The target is a bacterial D-xylose 1-dehydrogenase, an enzyme that oxidizes the sugar xylose. The site is made mostly of loops, with a basic patch, a polar region and a neighboring helix that offers a hydrophobic surface. Nothing here was measured: all structures and effects on binding are computed predictions.

The target sequence is: MKDLFSLKGRTALITGGSRGIGKMIAEGFLHQGAKVYISARKGGALEETATELSAIGPCIPLVVDASGLDGAQKMADAFLGHEDTLDILVNNAGAAWGAPFDEFPENGWDKVMDLNVKTPFFLTQKLHEALKRGGAKGHLAKVINIASIDGVSVNQQETYSYAASKAGLIHLTKRMALRLITDNIAVTAIAPGAFASDMNRLARDHADVVSQAIPARRVGTADDMAGAAIFLASRAGDYVVGSTLIVDGGVTHARSGYAVS

The starting design, an 89-residue minibinder, is: GYEVMKETKRKLYGFLKDLYEIMKKDDEYEKEDVKAQKELADEVKNGGEVITLEEFKEARKKFNAINIAPNKNFADKFLEVLENMLKNA

Backbone model:
């Protein structure tokens, strides 16, 4: 059981990797020895993040809008221009839309479903042969879908398409896992709670409000997210297939029936 | 009471302003979302000395129309806590 969490020799693609959860995962994978591709719609912040993370290991930016079927094709083409084999796909790019029930627009529905549900499916489909080659190297290839605790429980936000998309993604993860394990590809999800992408800015001034409402009494950090993703992406996670790992400090399952004051 | 409504306004404005500063430095946020975030922060700042529960709910509705990913889960919990503070005042 040597090197259970090492990602040496593995190539990863992380959509939406310029900031937030995607950046936390990219940084964690680089520390474990992976080669990491990160993507975003625009090049500014993405290229800055790729430069920053390149101090750790190979981190390559791909400027692509991955939304929908066309975006999934463009993303796959961009990656395959660099690599024949993919070991780890992290579907993290996402969108949200909120509006009152009676005013919720069709484009708020379509935008969110395209990026949060359609893209994870079709990008995985377009990269299927590359993932099969990853799974033929003496280890499983991995697909990790980034959902949300909004796909497991409800809150007061009127983000109807987002909630549906994240719940749908959790269920889609199970169905894809059934099919893709036969190709040595393990599919899982992570359902994050509250994470602050810039701990110095939001955490300094605002995390105290949020922390009191979380059973763990703090917001999630980069180490919390990276650890969960490394576990699923590495040899350590090979027996986890179709499951969703909730990483939320207890918000979903470790609370009383009473409101936290 | 009055002090809870005053404190809630201060916390809400501080959060909205800090999030705007993050968004304007990052080209992955849509121009429309950055503008809407600034306008909402200014509206809260320039409102009365306190924020009532109804005014808070209206601000929350406007905020929900802004795409702030990846900060959504943090923001959702933050606003939930502030709203509960107002409900219990």
């Amino acid at each position: 059981m040597k090197d259970l969490f090492s990602l040496k020799g593995r190539t990863a693609l992380i959509t939406g990797g310029s900031r937030g959860i995607g950046k936390m995962i990219a940084e964690g994978f680089l520390h474990q020895g992976a080669k990491v591709y990160i993507s975003a719609r625009k090049g500014g912040a993405l290229e800055e993040t790729a430069t920053e993370l390149s101090a750790i290991g190979p981190c390559i930016p791909l400027v692509v809008d991955a939304s929908g079927l066309d975006g999934a094709q463009k993303m796959a083409d961009a990656f395959l221009g660099h690599e024949d084999t993919l070991d780890i796909l992290v579907n993290n790019a996402g969108a949200a839309w909120g509006a009152p029930f009676d005013e919720f627009p069709e484009n708020g529905w379509d935008k969110v479903m395209d990026l949060n549900v359609k893209t994870p499916f079709f990008l995985t489909q377009k990269l299927h042969e590359a993932l099969k080659r990853g799974g033929a190297k003496g280890h499983l290839a991995k697909v990790i879908n980034i959902a949300s605790i909004d796909g497991v429980s409800v809150n007061q936000q009127e983000t109807y398409s987002y909630a549906a998309s994240k719940a749908g993604l959790i269920h889609l993860t199970k169905r894809m896992a059934l099919r893709l394990i036969t190709d040595n590809i393990a599919v899982t999800a992570i359902a994050p709670g509250a994470f602050a992408s810039d701990m110095n800015r939001l955490a300094r001034d605002h995390a105290d409000v949020v922390s009191q409402a979380i059973p763990a009494r703090r917001v999630g950090t980069a180490d919390d997210m990276a650890g969960a993703a490394i576990f699923l992406a590495s040899r350590a996670g090979d027996y986890v297939v179709g499951s969703t790992l909730i990483v939320d400090g207890g918000v979903t399952h470790a609370r009383s029936g009473y409101a936290v004051s | 009471g009055y002090e809870v409504m005053k404190e809630t306004k201060r916390k809400l404005y501080g959060f909205l302003k800090d999030l705007y500063e993050i968004m304007k430095k990052d080209d992955e946020y849509e121009k429309e979302d950055v503008k809407a975030q600034k306008e909402l922060a200014d509206e809260v700042k320039n409102g009365g000395e306190v924020i009532t529960l109804e005014e808070f709910k209206e601000a929350r509705k406007k905020f929900n129309a802004i795409n702030i990913a990846p900060n959504k889960n943090f923001a959702d919990k933050f606003l939930e806590v502030l709203e509960n503070m107002l409900k219990n005042a």

Each round makes one or two substitutions in the template, the best binder so far, and is judged against it.

## Round 1: positions 29 and 73

Does Tyr29 to Asp together with Asn73 to Tyr improve predicted binding, or is the pair a liability? It's a severe liability, and the template stays.

The binder's Tyr29 rests against target Arg19, while its Asn73 hydrogen bonds to target Ser148 and the backbone of Pro192 and Gly193. The variant cannot be placed reliably on the target, so its contacts are unknown and neither substitution can be blamed alone.

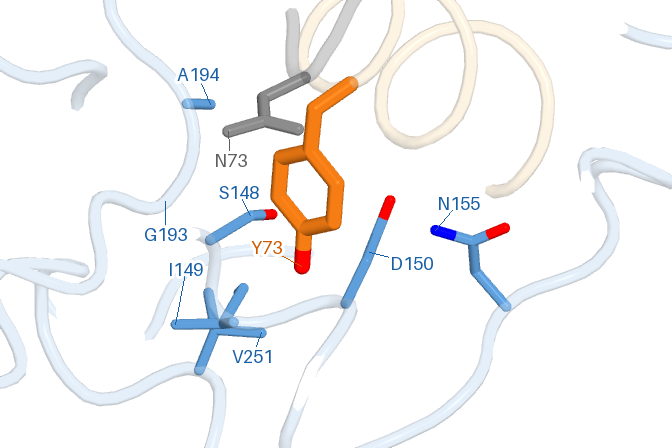
Asn73 to Tyr near target Ser148, Asp150 and Gly193, with the old side chain gray, the new one orange and target residues blue. The close-ups each come from a single predicted structure, whose polar contacts are dashed; a bond that most other predictions lack is treated as absent in the text.

## Round 2: position 64

So if I introduce Asn64 to Leu, does predicted binding go down? No, it goes up, and Leu64 joins the template.

In helix 3, Asn64 shares a backbone hydrogen bond with target Gly98 and also bonds to Gln157. Leucine keeps the backbone bond and lies against target Gly98, Ala99, Gln157 and Glu158. Binder Arg60 and Asp76 gain hydrogen bonds nearby, so the benefit may come from a better local fit as a whole.

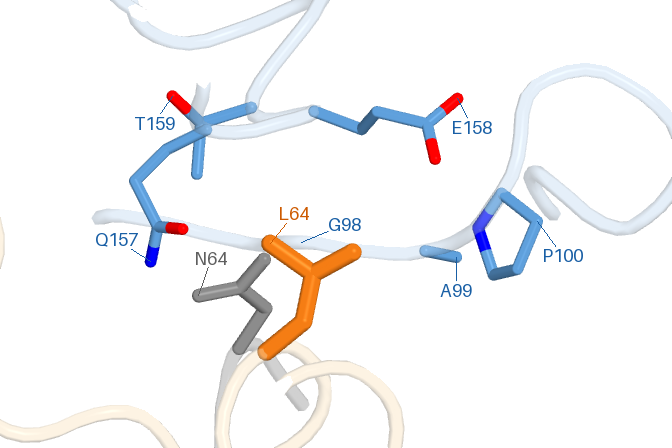
Asn64 to Leu beside target Gly98, Ala99, Gln157 and Glu158.

## Round 3: position 81

Is the Val81 to His variant predicted to bind less well than the template? Yes, less well, so valine stays.

Val81, in helix 4, touches target Val209 and Gln212. Histidine keeps both contacts and adds a hydrogen bond to Gln212, which leaves the decline unexplained locally. Losses elsewhere, including binder Ala69's backbone bond to target Arg19, may outweigh the gain.

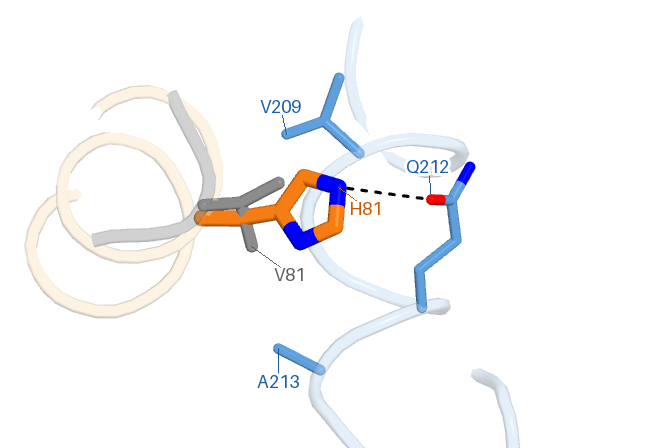
Val81 to His beside target Val209, Gln212 and Ala213.

## Round 4: position 74

If Phe74 to Ile were made, would you call the result a stronger or weaker binder? Weaker, by prediction, and the template is unchanged.

From helix 4, Phe74 nestles among target Ala196, Leu202, His206, Ala207, Val210 and Val219. Isoleucine reaches only Val210. It is hydrophobic too, but probably too short to fill this pocket.

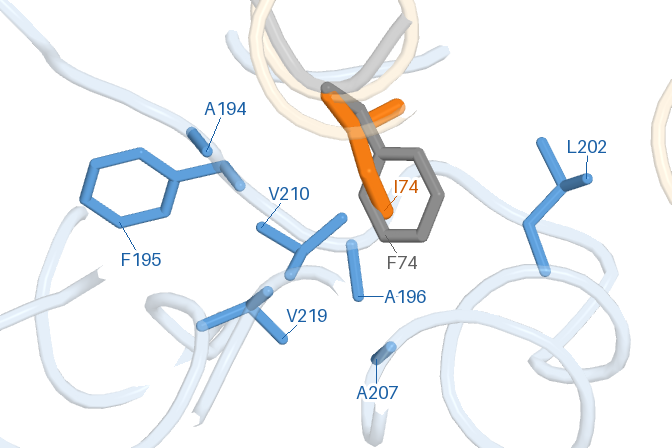
Phe74 to Ile among target Ala196, Leu202, Val210 and Val219.

## Round 5: position 77

Would you expect Lys77 to Ser to help this binder engage the target? No, it is predicted to hinder engagement, so lysine remains.

Lys77, in helix 4, lies against target Val210 and Val251, close to the like charge of Arg255. Serine removes that repulsion but only grazes target Ala194 and Ala213. Lysine's long hydrocarbon stem seems to be worth more than its charge costs.

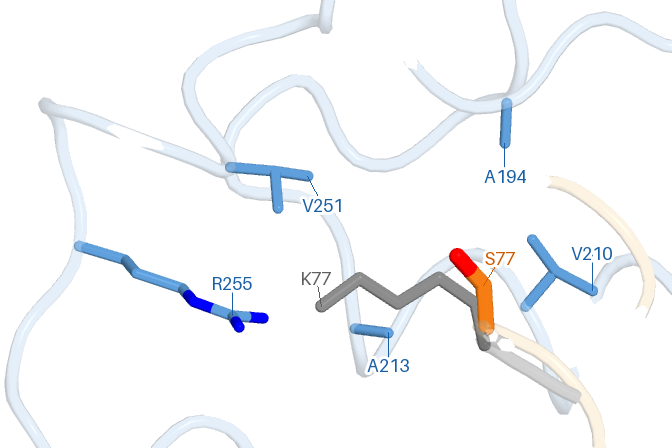
Lys77 to Ser near target Val210, Val251 and Arg255.

## Round 6: position 22

Does Ile22 to Tyr improve modelled binding, or is it a liability? Neither; it's about neutral, and the template keeps isoleucine.

Ile22, in helix 1, contacts target Leu202, whereas tyrosine meets Asp198 and Met199. One contact patch apparently makes up for the other.

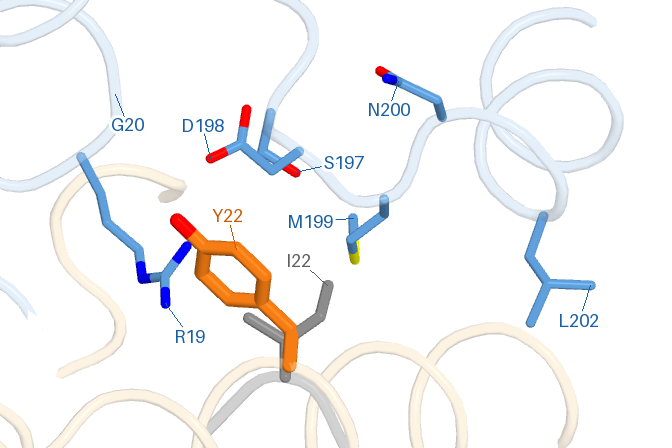
Ile22 to Tyr near target Asp198, Met199 and Leu202.

## Round 7: position 74

So if I introduce Phe74 to Asn, does computed binding go down? Yes, it drops, and phenylalanine stays.

Asparagine gives up the ring's broad packing and merely brushes target Ala194, Phe195 and Val210. With both a smaller polar residue and a smaller hydrophobic one falling short, the pocket appears to need bulk.

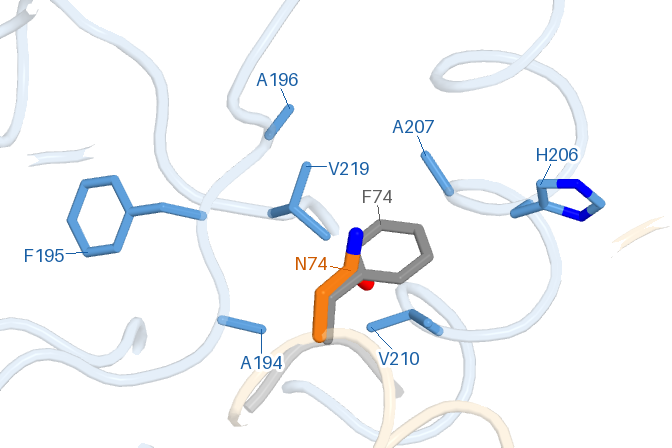
Phe74 to Asn among target Ala194, Phe195, His206 and Val210.

## Round 8: position 76

Does the Asp76 to Pro variant bind less well than the template in the prediction? Yes, far less well, and it is set aside.

Binder Asp76 hydrogen bonds to target Asn155 and touches Gln157, though it sits near the acidic Asp150. Proline keeps the Gln157 contact and adds a backbone bond there, but loses Asn155. Lacking an amide hydrogen, proline may also disturb helix 4, which supplies much of the interface.

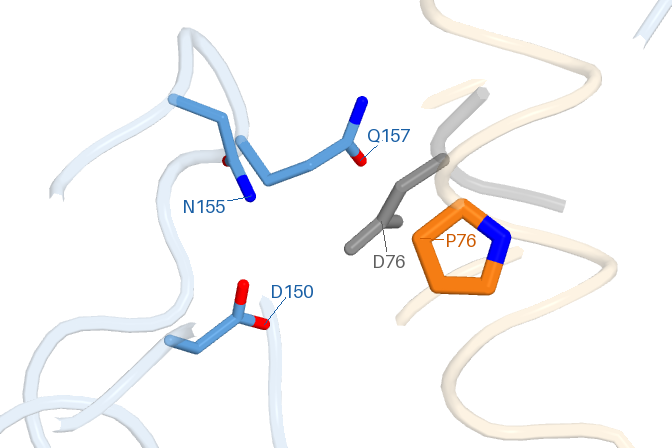
Asp76 to Pro beside target Asp150, Asn155 and Gln157.

## Round 9: position 14

If Gly14 to His were made, would you call the result a stronger or weaker binder? Neither; predicted binding is comparable to before, so glycine stays.

The backbone of Gly14, in helix 1, hydrogen bonds to target His206, a residue the new histidine hardly reaches. Binder Arg60 also loses its bonds to target Gln156 and Gln157, suggesting that none of these bonds is essential.

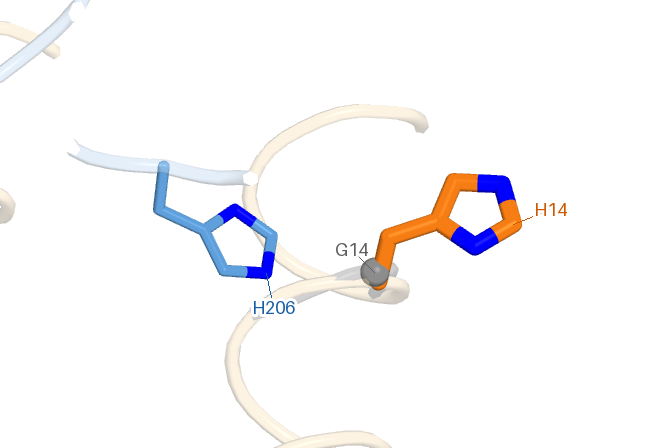
Gly14 to His next to target His206.

## Round 10: position 64

Would you expect Leu64 to Lys to help this binder engage the target? No, modelled engagement seems unaffected, and leucine is retained.

Lysine skims target Gly98, giving up leucine's backbone bond and wider packing. The contacts don't explain why this costs so little, and they caution against crediting leucine's earlier gain to hydrophobic packing alone.

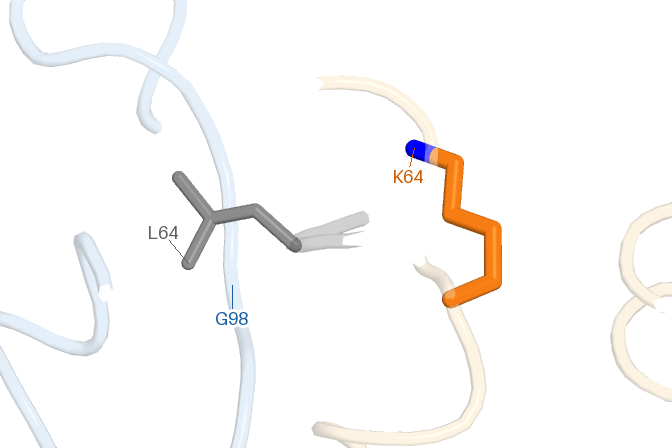
Leu64 to Lys beside target Gly98, with the old binder laid onto the new pose.

## Round 11: positions 60 and 69

Does Arg60 to Lys together with Ala69 to Tyr improve predicted binding, or is the pair a liability? It improves binding, and both enter the template.

In helix 3, Lys60 keeps arginine's hydrogen bond to target Gln157 but not the one to Gln156. In the following loop, Tyr69 keeps alanine's backbone bond to target Arg19, adds a bond to the backbone of Asn92, and settles against Gly94, Ala95 and Tyr162. A flat ring with a polar tip plausibly suits this stretch of small residues, but neither substitution is tested alone.

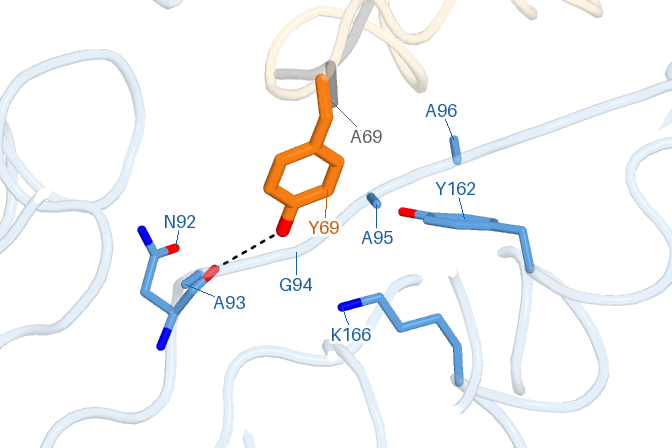
Ala69 to Tyr among target Asn92, Gly94, Ala95 and Tyr162.

## Round 12: positions 65 and 73

So if I introduce Ala65 to Gly and Asn73 to Arg, does predicted binding go down? No, it holds roughly steady, and neither is carried forward.

In helix 3, glycine loses alanine's packing with target Trp97 and backbone bond to Gly98. In helix 4, arginine trades asparagine's hydrogen bonds for one to the backbone of target Ala147, and presses against Ile21, Pro192 and Gly193, near the positive Lys166. Gains and losses may cancel.

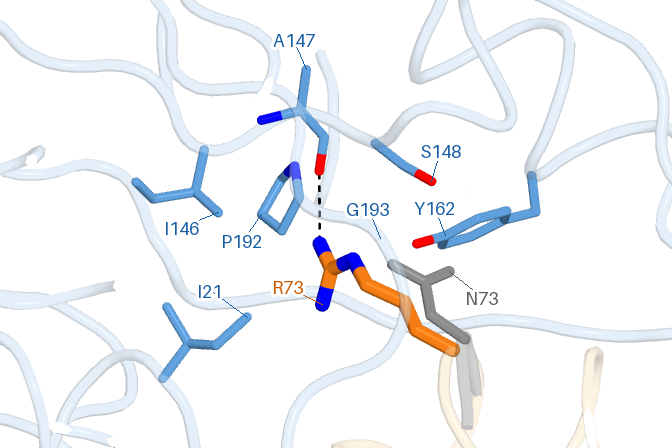
Asn73 to Arg among target Ile21, Ala147, Pro192 and Gly193.

## Round 13: position 73

Is the Asn73 to Glu variant predicted to bind less well than the template? No, better, and it becomes the template.

Glutamate keeps the hydrogen bond to target Ser148 and the contact with Gly193. It gives up the bonds to the target backbone, and instead both touches and hydrogen bonds to Tyr162. A longer side chain ending in a carboxylate seems well suited to accepting bonds from these serine and tyrosine hydroxyls.

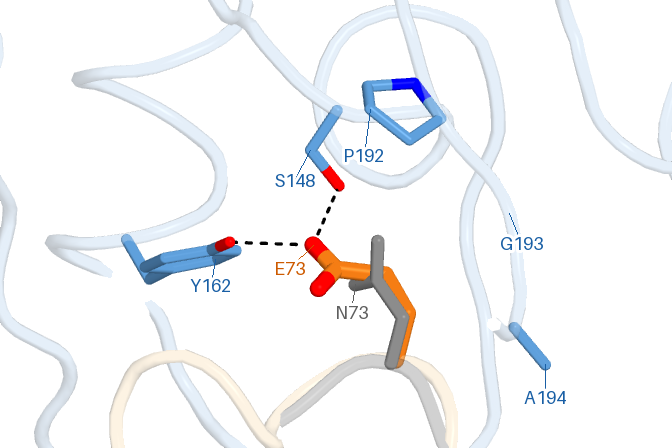
Asn73 to Glu beside target Ser148, Tyr162 and Gly193.

## Round 14: position 27

If Asp27 to Leu were made, would you call the result a stronger or weaker binder? Weaker, as modelled, so aspartate stays.

From a binder loop, Asp27 touches target Lys42 and Gly44 and hydrogen bonds to the backbone of Gly44 and Ala45. It probably caps the start of that target helix, where exposed amides welcome a negative charge. Leucine cannot do this and keeps only the Gly44 contact.

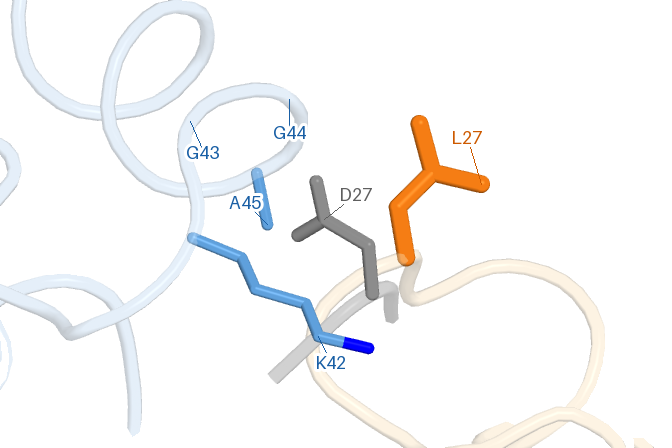
Asp27 to Leu beside target Lys42, Gly44 and Ala45.

## What this target wants

The best design comes from round 13 and carries Arg60 to Lys, Asn64 to Leu, Ala69 to Tyr and Asn73 to Glu. It is predicted to bind far better than the start, with a confidently modelled interface.

Its sequence is: GYEVMKETKRKLYGFLKDLYEIMKKDDEYEKEDVKAQKELADEVKNGGEVITLEEFKEAKKKFLAINIYPNKEFADKFLEVLENMLKNA

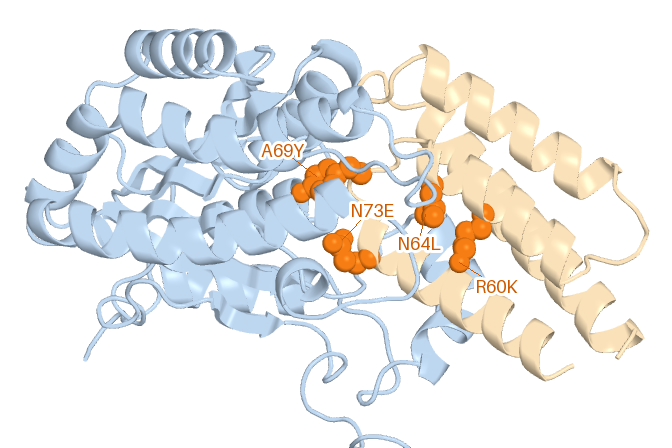
The final complex, with the target pale blue, the binder pale orange and side chains that differ from the start as orange spheres.

The predictions favor an interface built around the binder's helix 4. They prefer a large aromatic at 74 for the hydrophobic pocket, glutamate at 73 for target Ser148 and Tyr162, a long side chain at 77, and valine over histidine at 81. Binder Lys72 forms a salt bridge with target Asp150, though its importance is untested.

Elsewhere on the binder, they favor aspartate at 27 to bond with the target backbone, leucine at 64 (lysine does about as well), and tyrosine at 69 together with lysine at 60. Positions 14 and 22 tolerate the larger residues tried. The changes to avoid, by these predictions, are shrinking 74 or 77, making 27 hydrophobic and, above all, putting proline at 76 or pairing aspartate at 29 with tyrosine at 73.